The starting design was a 113-residue nanobody set against a mostly helical face of an SCP2 domain-containing protein from unclassified Candidatus Aminicenantes. Nothing was measured in a laboratory: every structure and outcome here was a computed prediction.

Target sequence: MAYFKDEKEMLDVQRAFFSKVASDPEVGPQLRASKLIIRFISRDPEGTVTIDCRGAAEEGKYFGVAFGESPLSPDITLTTSADLGHEFWLGKANMVNALFSGKAKASGDVSLAMKFLPSLKRIAAIYKQVLTALDRQDLLLK

Starting nanobody: QVQLVESGGGLVQPGRSLRLSCAASGYTLSVSLVAWYRQAPGKQRELVASIMVLWGTYYADSVKGRFTISRDNGKNTVYLQMNSLKPEDTAVYYCNVDLGKYWGQGTQVTVSS

The two are predicted to dock like this:
């Protein structure tokens, strides 16, 4: 059974999540320093978010976040199902298996993914905090 | 300059074990996507196992339960533990990083009575 019933439910979570990451004083500067433009494309339900660590950011944010179409050219694009993407943000996805089995598709310079490694544990903690704040503890895959 | 050096290959009887090592210089394996491939005579090279920290592991169906990929970050080395070896595992085994960015020279594994 899918974790999100529709696009709106998924985007409500994603908007809260990326807003909190973009303002986080620990991971926000780390992502900004990467200078990457990263696109995440979701299927079932559909959704697109683009992270802009090079352009101007809103006050109180370390990087830009855009949902839907974006004119930016990403350095890395990752395409997954919404369910796999959810597991990835929780830090529970086997992305190596997903890439080699075709469940995830990556394009661009995937070696740049190494720039995310210092941030991944904190980002997963933020995702769990957002799910709890939205009363969606049912989505915490213990 | 980057070098990947495989070792640990040899001739063994079916049912025995070998441990392959991939040691790197000039490149940090602990934050790389590291893979073992193998190529038997007359066949295409195939992916055997892969690992990247925090991102998981992959095993080909033909080796699941018998082979284990691991790493020792202090030695900048990745291992392939190969148990219950079969004649079908006979191949040259290659270490690879970051989807073909660098390759080792290979180490021969022969499983034969």
């Amino acid at each position: 059974m899918a974790y999100f019933k529709d696009e709106k439910e998924m985007l409500d979570v994603q908007r809260a999540f990326f807003s909190k990451v973009a303002s986080d004083p620990e991971v926000g500067p780390q992502l900004r320093a990467s200078k990457l433009i990263i696109r995440f494309i979701s299927r079932d339900p559909e959704g697109t978010v683009t992270i802009d660590c090079r352009g101007a950011a809103e006050e109180g944010k370390y990087f830009g976040v855009a949902f839907g179409e974006s004119p930016l050219s990403p350095d890395i694009t990752l395409t997954t199902s919404a369910d796999l993407g959810h597991e990835f943000w929780l830090g529970k996805a086997n992305m190596v298996n997903a890439l080699f089995s075709g469940k995830a598709k990556a394009s661009g310079d995937v070696s740049l993914a190494m720039k995310f490694l210092p941030s991944l544990k904190r980002i997963a903690a933020i995702y769990k905090q957002v799910l709890t704040a939205l009363d969606r503890q049912d989505l915490l895959l213990k | 300059q980057v070098q990947l050096v495989e070792s640990g290959g040899g001739l063994v009887q079916p049912g025995r074990s070998l441990r392959l090592s991939c040691a790197a210089s000039g490149y940090t394996l602990s934050v790389s996507l590291v893979a073992w491939y193998r190529q038997a005579p007359g066949k295409q090279r195939e992916l055997v196992a892969s690992i990247m920290v925090l991102w998981g592991t992959y095993y080909a169906d033909s080796v699941k339960g018998r082979f284990t990929i691991s790493r020792d970050n202090g030695k900048n080395t990745v291992y392939l533990q190969m148990n219950s070896l079969k004649p079908e595992d006979t191949a040259v085994y290659y270490c690879n990083v970051d989807l073909g960015k660098y390759w080792g020279q290979g180490t021969q594994v022969t499983v034969s009575s």

Residues are numbered sequentially along each chain, not by an antibody scheme. The binder's W55, in CDR2, lay against target F88, M95, A113, L117 and L120, and its backbone hydrogen-bonded to that of M95 and V96. Binder L33, L47, S50, Y58 and L99 gathered around the target's F100. Binder V31, V53 and L54 extended the interface along target M114, L117, L120 and K121.

## Mutant 1: Y58H

Y58H replaced a CDR2 tyrosine that rested on target V96, N97 and F100. Computationally, this binder bound unfavorably compared with the starting design, which was retained. No reliable pose emerged, although the smaller, more polar ring may have covered the patch less well in this setting.

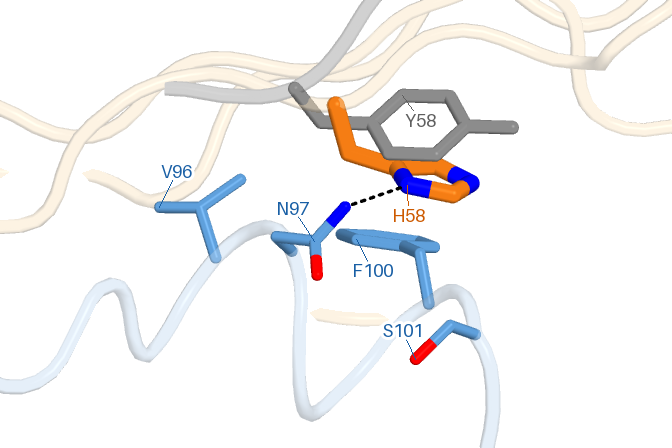
Y58H beside target V96, N97, F100 and S101, with the old side chain gray, the new one orange and target residues blue. Only one of the repeated predictions is pictured each time, with dashes for its possible hydrogen bonds; a bond that most other predictions lack is treated as absent in the text.

## Mutant 2: S50A

S50A removed the hydroxyl from a CDR2 serine lying against target F100. On this prediction, the replacement would make binding stronger, and the mutant became the best design so far. Alanine kept the contact, and its methyl group probably suited the aromatic ring better than a hydroxyl, which is costly to shield from water.

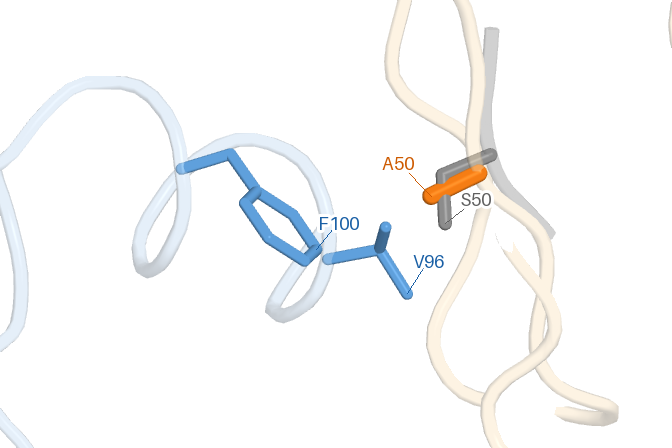
S50A beside target V96 and F100.

## Mutant 3: A50L

A50L enlarged the new alanine next to target F100. With leucine, predicted affinity fell sharply, so alanine stayed. The binder could no longer be placed with confidence. Taken with the serine result, this suggested a site that favored a nonpolar side chain but had room only for a small one.

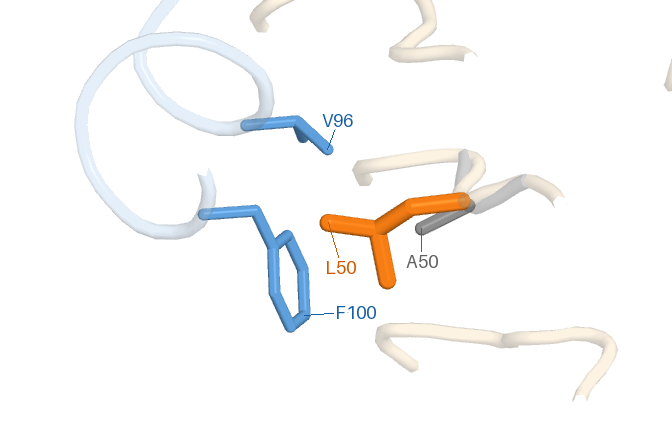
A50L laid onto the earlier design's pose, with target V96 and F100.

## Mutant 4: V31I

V31I lengthened a CDR1 valine that, in the best design so far, leaned on target L117. Per the model, the replacement probably left recognition of the target intact, and it was not adopted. Isoleucine only grazed target M114 and L117, while binder W55 gained contact with target L99. The extra carbon apparently found little to fill.

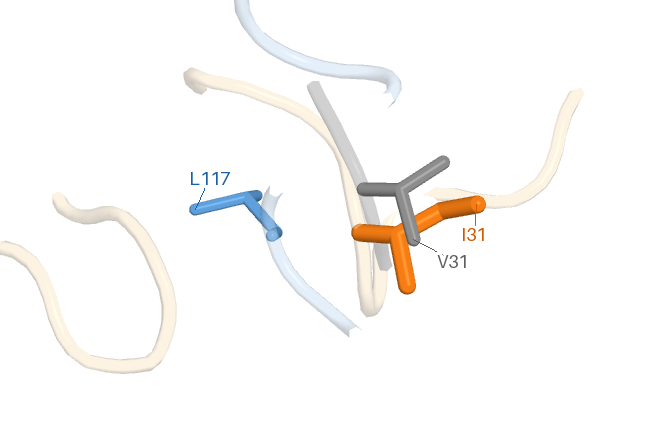
V31I beside target L117.

## Mutant 5: S32I, M52I, T57Q and K101L

These replacements spanned all three CDRs. Binder S32 had brushed target M114, M52 had rested against it, T57 had made a backbone hydrogen bond with target N94, and K101 had just reached target S111. Predicted affinity for the variant went down steeply, and it was discarded. With no dependable pose, the loss could not be traced to any one replacement.

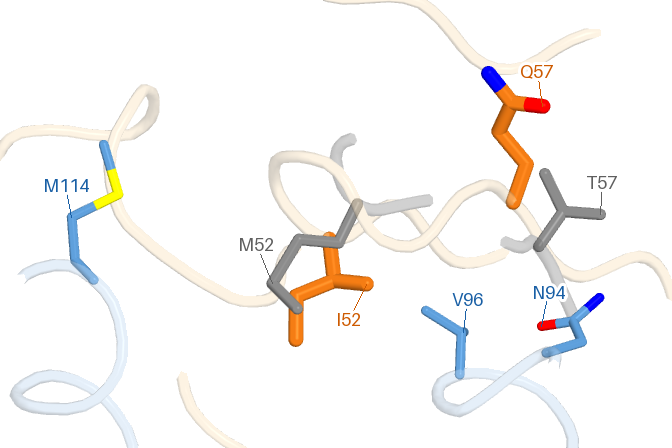
M52I and T57Q with target N94, V96 and M114.

## Mutant 6: L54G and Y58H

In CDR2, L54G removed a side chain that by now only skimmed target L117 and L120, while Y58H changed the ring on target V96, N97 and F100. Computationally, this binder bound favorably compared with the best design so far, and both replacements were carried forward.

H58 kept the tyrosine's contacts and added a hydrogen bond to target N97. Binder V31 shifted from target L117 to M114, V53 loosened from target L117, and W55 gained target A113. Histidine had been unfavorable in mutant 1, so either its value depended on G54 or A50, or the glycine outweighed its cost, perhaps by letting the loop relax.

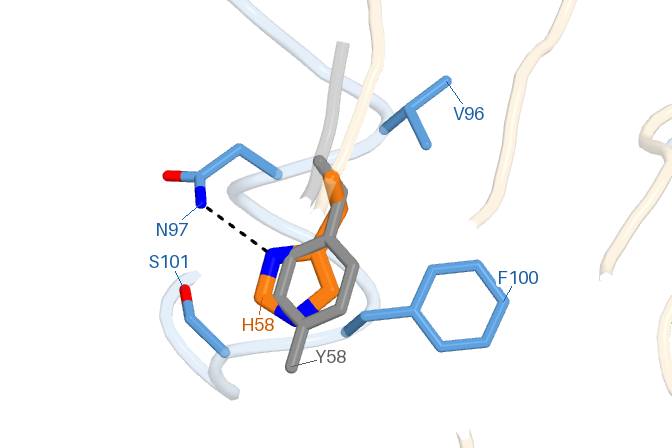
Y58H with target V96, N97, F100 and S101.

## Mutant 7: L33N, V53P, G56A and D98S

L33, in CDR1, had nestled against target V96, F100 and V110. In CDR2, V53 had lightly touched target M114 and L117, and G56 target N94 and V96. D98, in CDR3, had lain on target S111 near the like-charged D109.

On this prediction, the replacements would make binding much weaker, and none was kept. No trustworthy pose resulted. A polar asparagine in the hydrophobic cluster was one plausible cause, and a CDR2 backbone restricted by proline or by losing glycine was another.

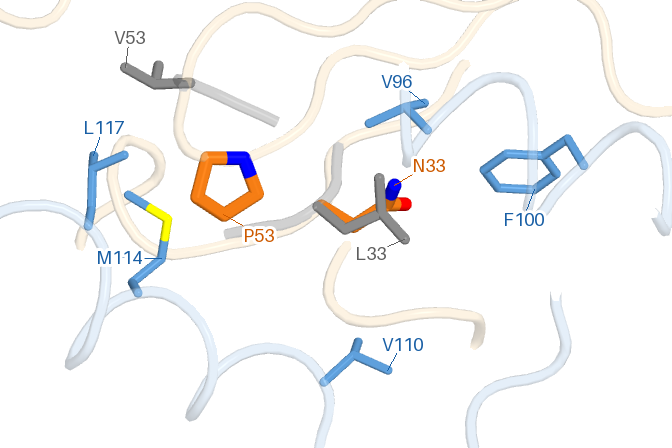
L33N and V53P laid onto the earlier design's pose, with target V96, F100, V110, M114 and L117.

## Mutant 8: S30N and G56N

Binder S30, in CDR1, had grazed target M114, and G56 had sat lightly against target N94 and V96. With asparagine at both positions, modelled affinity fell greatly, and the mutant was set aside.

N30 made no lasting contact. N56 pressed on target N94 and V96 and hydrogen-bonded to the M95 backbone, but binder W55 lost its backbone bonds to target M95 and V96. The new contacts, including others gained elsewhere, apparently could not make up for that pairing.

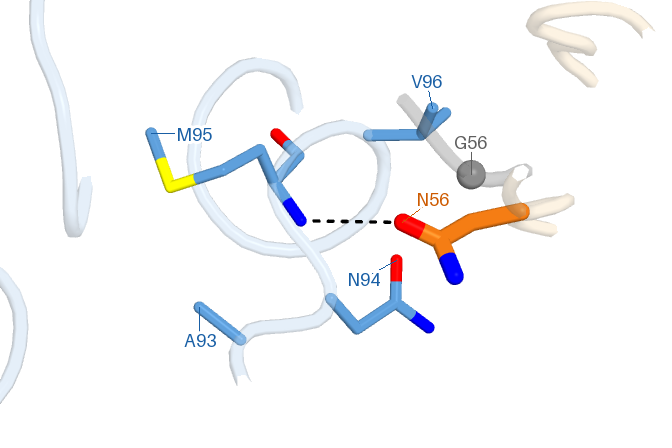
G56N beside target A93, N94, M95 and V96.

## Mutant 9: Y27F and L33K

Both replacements lay in CDR1, where Y27 had scarcely reached target S111 and L33 had met target V96, F100 and V110. Per the model, the pair probably impaired recognition severely, and it was dropped. The pose was uncertain, but burying a lysine's charge among nonpolar residues seemed a likelier cause than losing a peripheral hydroxyl.

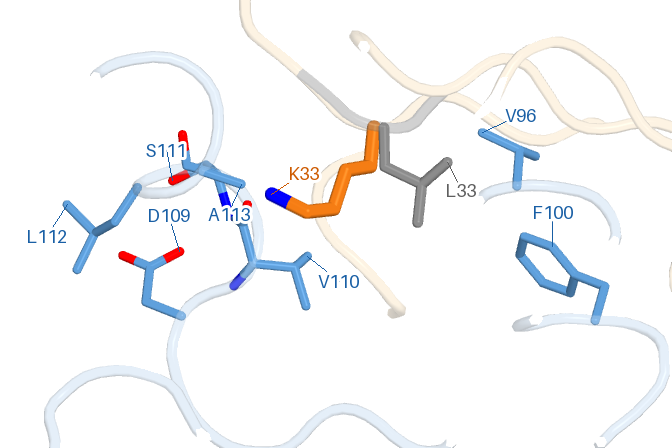
L33K laid onto the earlier design's pose, near target V96, F100, D109 and V110.

## Mutant 10: T28D, V31I, I51T and V53A

In CDR1, T28 had lacked a consistent target contact and V31 had rested on target M114. In CDR2, I51 had brushed target V96, and V53 target M114 and L117. Predicted affinity for this variant went up, making it the best design so far.

Each new residue made much the same contacts as its predecessor, so these did not explain the gain. V31I had been neutral in an earlier background, and no single replacement could be credited.

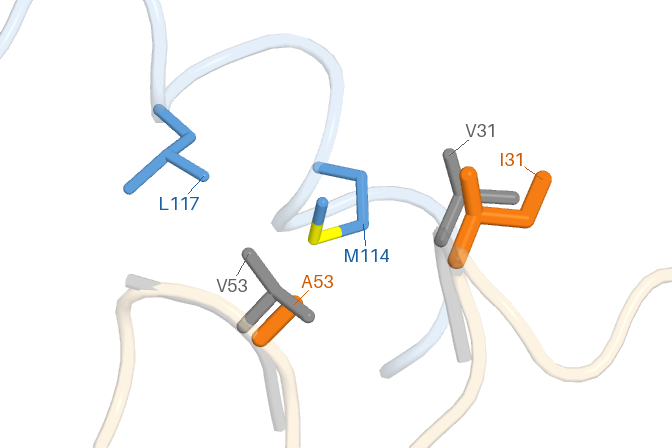
V31I and V53A with target M114 and L117.

## Mutant 11: G54D and D98G

This pair added an acid to CDR2 and removed one from CDR3. G54 had just touched target L117, while D98 had lain against target V110 and S111, close to D109. Computationally, the binder bound unfavorably compared with the best design so far, which stood.

D54 hydrogen-bonded to target S119 and the L120 backbone, whereas G98 only skimmed target D109. Lost packing at position 98 or lost flexibility at 54 may have outweighed both the new bonds and the relief of charge repulsion.

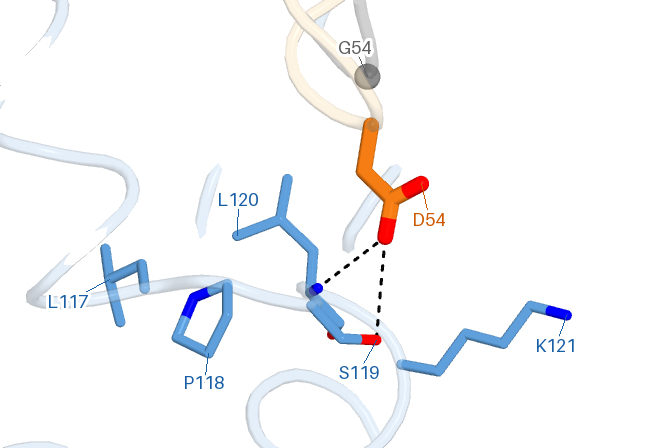
G54D beside target L117, P118, S119, L120 and K121.

## Mutant 12: Y27P and L33W

Y27P changed the CDR1 residue at the fringe of target S111, and L33W enlarged the leucine on target V96, F100 and V110. On this prediction, the pair would make binding far weaker, and it was not kept.

P27 had no stable contact. W33 met target V96, L99 and S111 but left F100 and V110, and binder K101 lost a salt bridge to target D109. The indole was probably too bulky for the leucine's place and disturbed the neighboring CDR3.

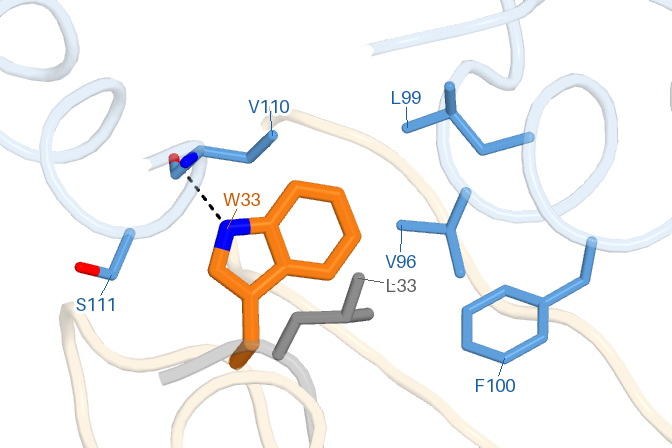
L33W with target V96, L99, F100, V110 and S111.

## Mutant 13: M52W and G56T

In CDR2, M52 had lain across target S111 and M114, and G56 had lightly met target N94 and V96. With these replacements, computed affinity fell steeply, and both were discarded.

W52 contacted target V96 and M114, and T56 pressed on target N94 and V96. Binder W55 lost target A113 and, as in mutant 8, its backbone hydrogen bonds. That shared loss pointed to position 56, although the bulk of W52 may have contributed.

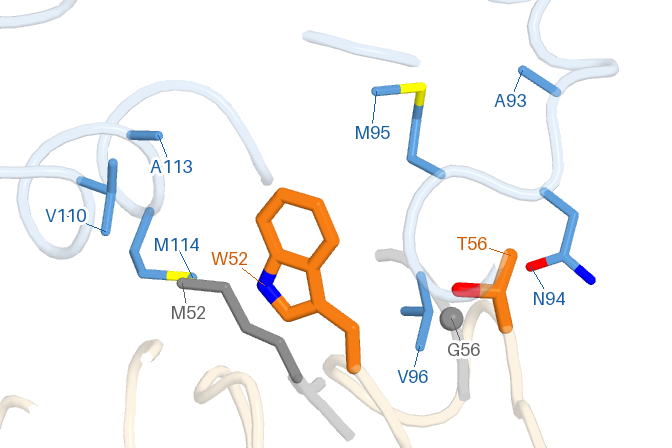
M52W and G56T near target N94, M95, V96, A113 and M114.

## Mutant 14: T51V and G56R

Both CDR2 residues had made only slight contact, T51 with target V96 and G56 with target N94 and V96. Per the model, the replacements probably impaired recognition greatly, and the best design so far was unchanged.

R56 lay on target N94 and hydrogen-bonded to the K92 backbone, and binder A35 gained target F100. However, W55 lost target F88 and its backbone bonds to M95 and V96. A side chain at position 56 again seemed to push its neighbor out of register.

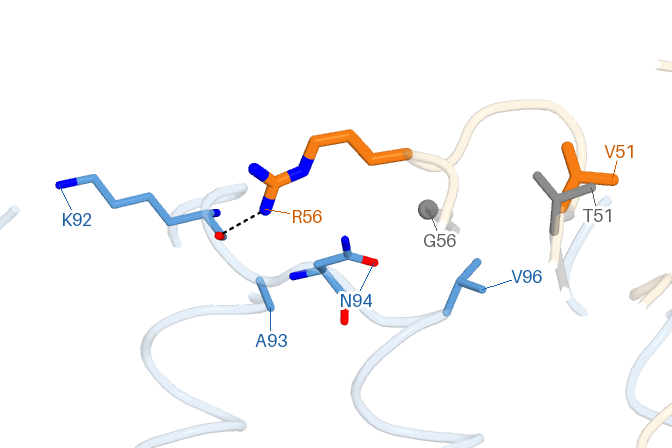
G56R and T51V with target K92, A93, N94 and V96.

## Mutant 15: G56M

G56M changed only the glycine next to target N94 and V96. Predicted affinity went down sharply, and glycine stayed. No reliable pose was obtained, but this mutant isolated the position. Since alanine, asparagine, threonine and arginine there had also accompanied large losses, the loop probably needed the close approach or backbone angles that glycine allows.

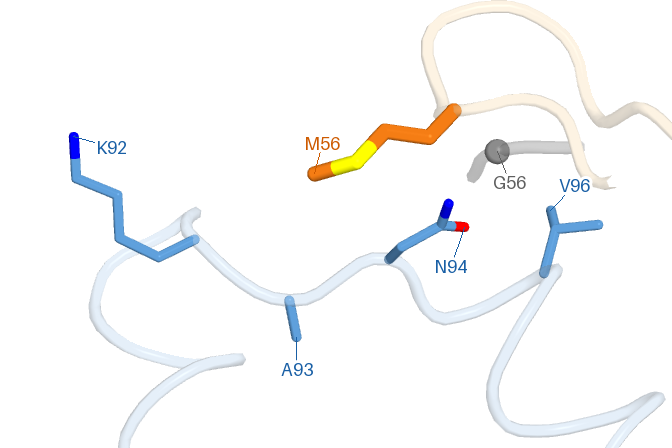
G56M beside target K92, A93, N94 and V96.

## Mutant 16: T57A

T57A trimmed the CDR2 threonine that made a backbone hydrogen bond with target N94. Computationally, this binder bound unfavorably compared with the best design so far, so threonine was retained. The hydrogen bond survived, but the salt bridge between binder K101 and target D109 disappeared. Local contacts did not explain the result, though the branched threonine may have helped hold the loop's shape.

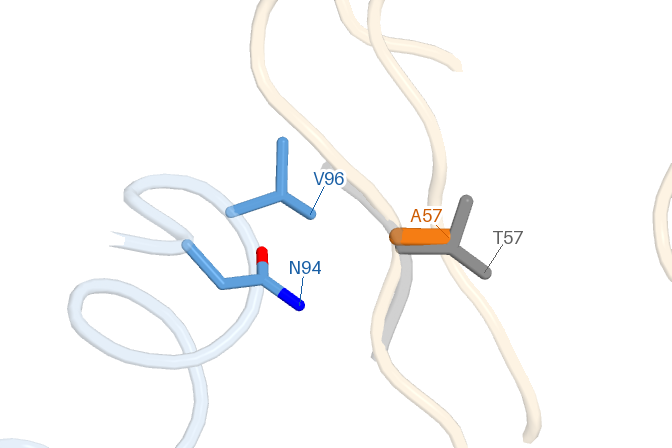
T57A beside target N94 and V96.

## The final design and what the target favored

The best design overall was mutant 10, carrying T28D, V31I, S50A, I51T, V53A, L54G and Y58H. It was predicted to bind far better than the start, and its interface was modelled with confidence.

Final nanobody: QVQLVESGGGLVQPGRSLRLSCAASGYDLSISLVAWYRQAPGKQRELVAATMAGWGTHYADSVKGRFTISRDNGKNTVYLQMNSLKPEDTAVYYCNVDLGKYWGQGTQVTVSS

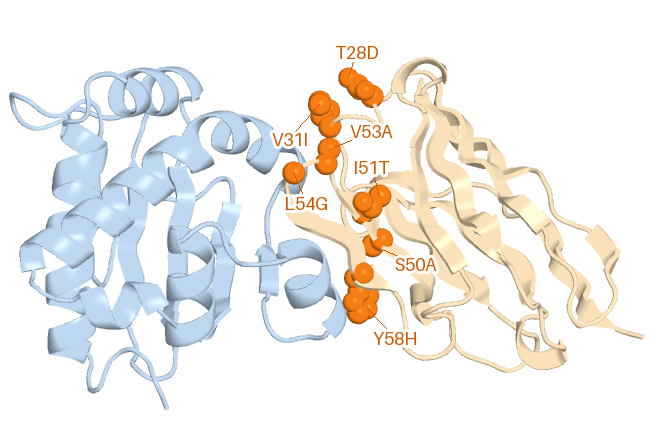
The final complex, with the target pale blue, the binder pale orange and side chains that differ from the start as orange spheres.

The predictions favored a binder with two hydrophobic anchors. One was W55, seated among target F88, M95, A113, L117 and L120 with its backbone paired to M95 and V96. It was never replaced, so its importance was inferred from its contacts. Beside it, glycine was strongly preferred at 56, and threonine over alanine at 57.

The other anchor surrounded target F100, with binder leucines at 33, 47 and 99 and a small, nonpolar alanine at 50. Histidine at 58 also reached target N97, but was favored only in a design containing G54 and A50. At the rim, the binder's nonpolar I31 and M52 covered target M114, and K101 paired with target D109.

The predictions argued against any side chain at binder position 56, against bulk at 50 and, on evidence from combined replacements only, against polar, charged or oversized residues at 33. New hydrogen bonds did not rescue mutants that gave up the backbone pairing of W55.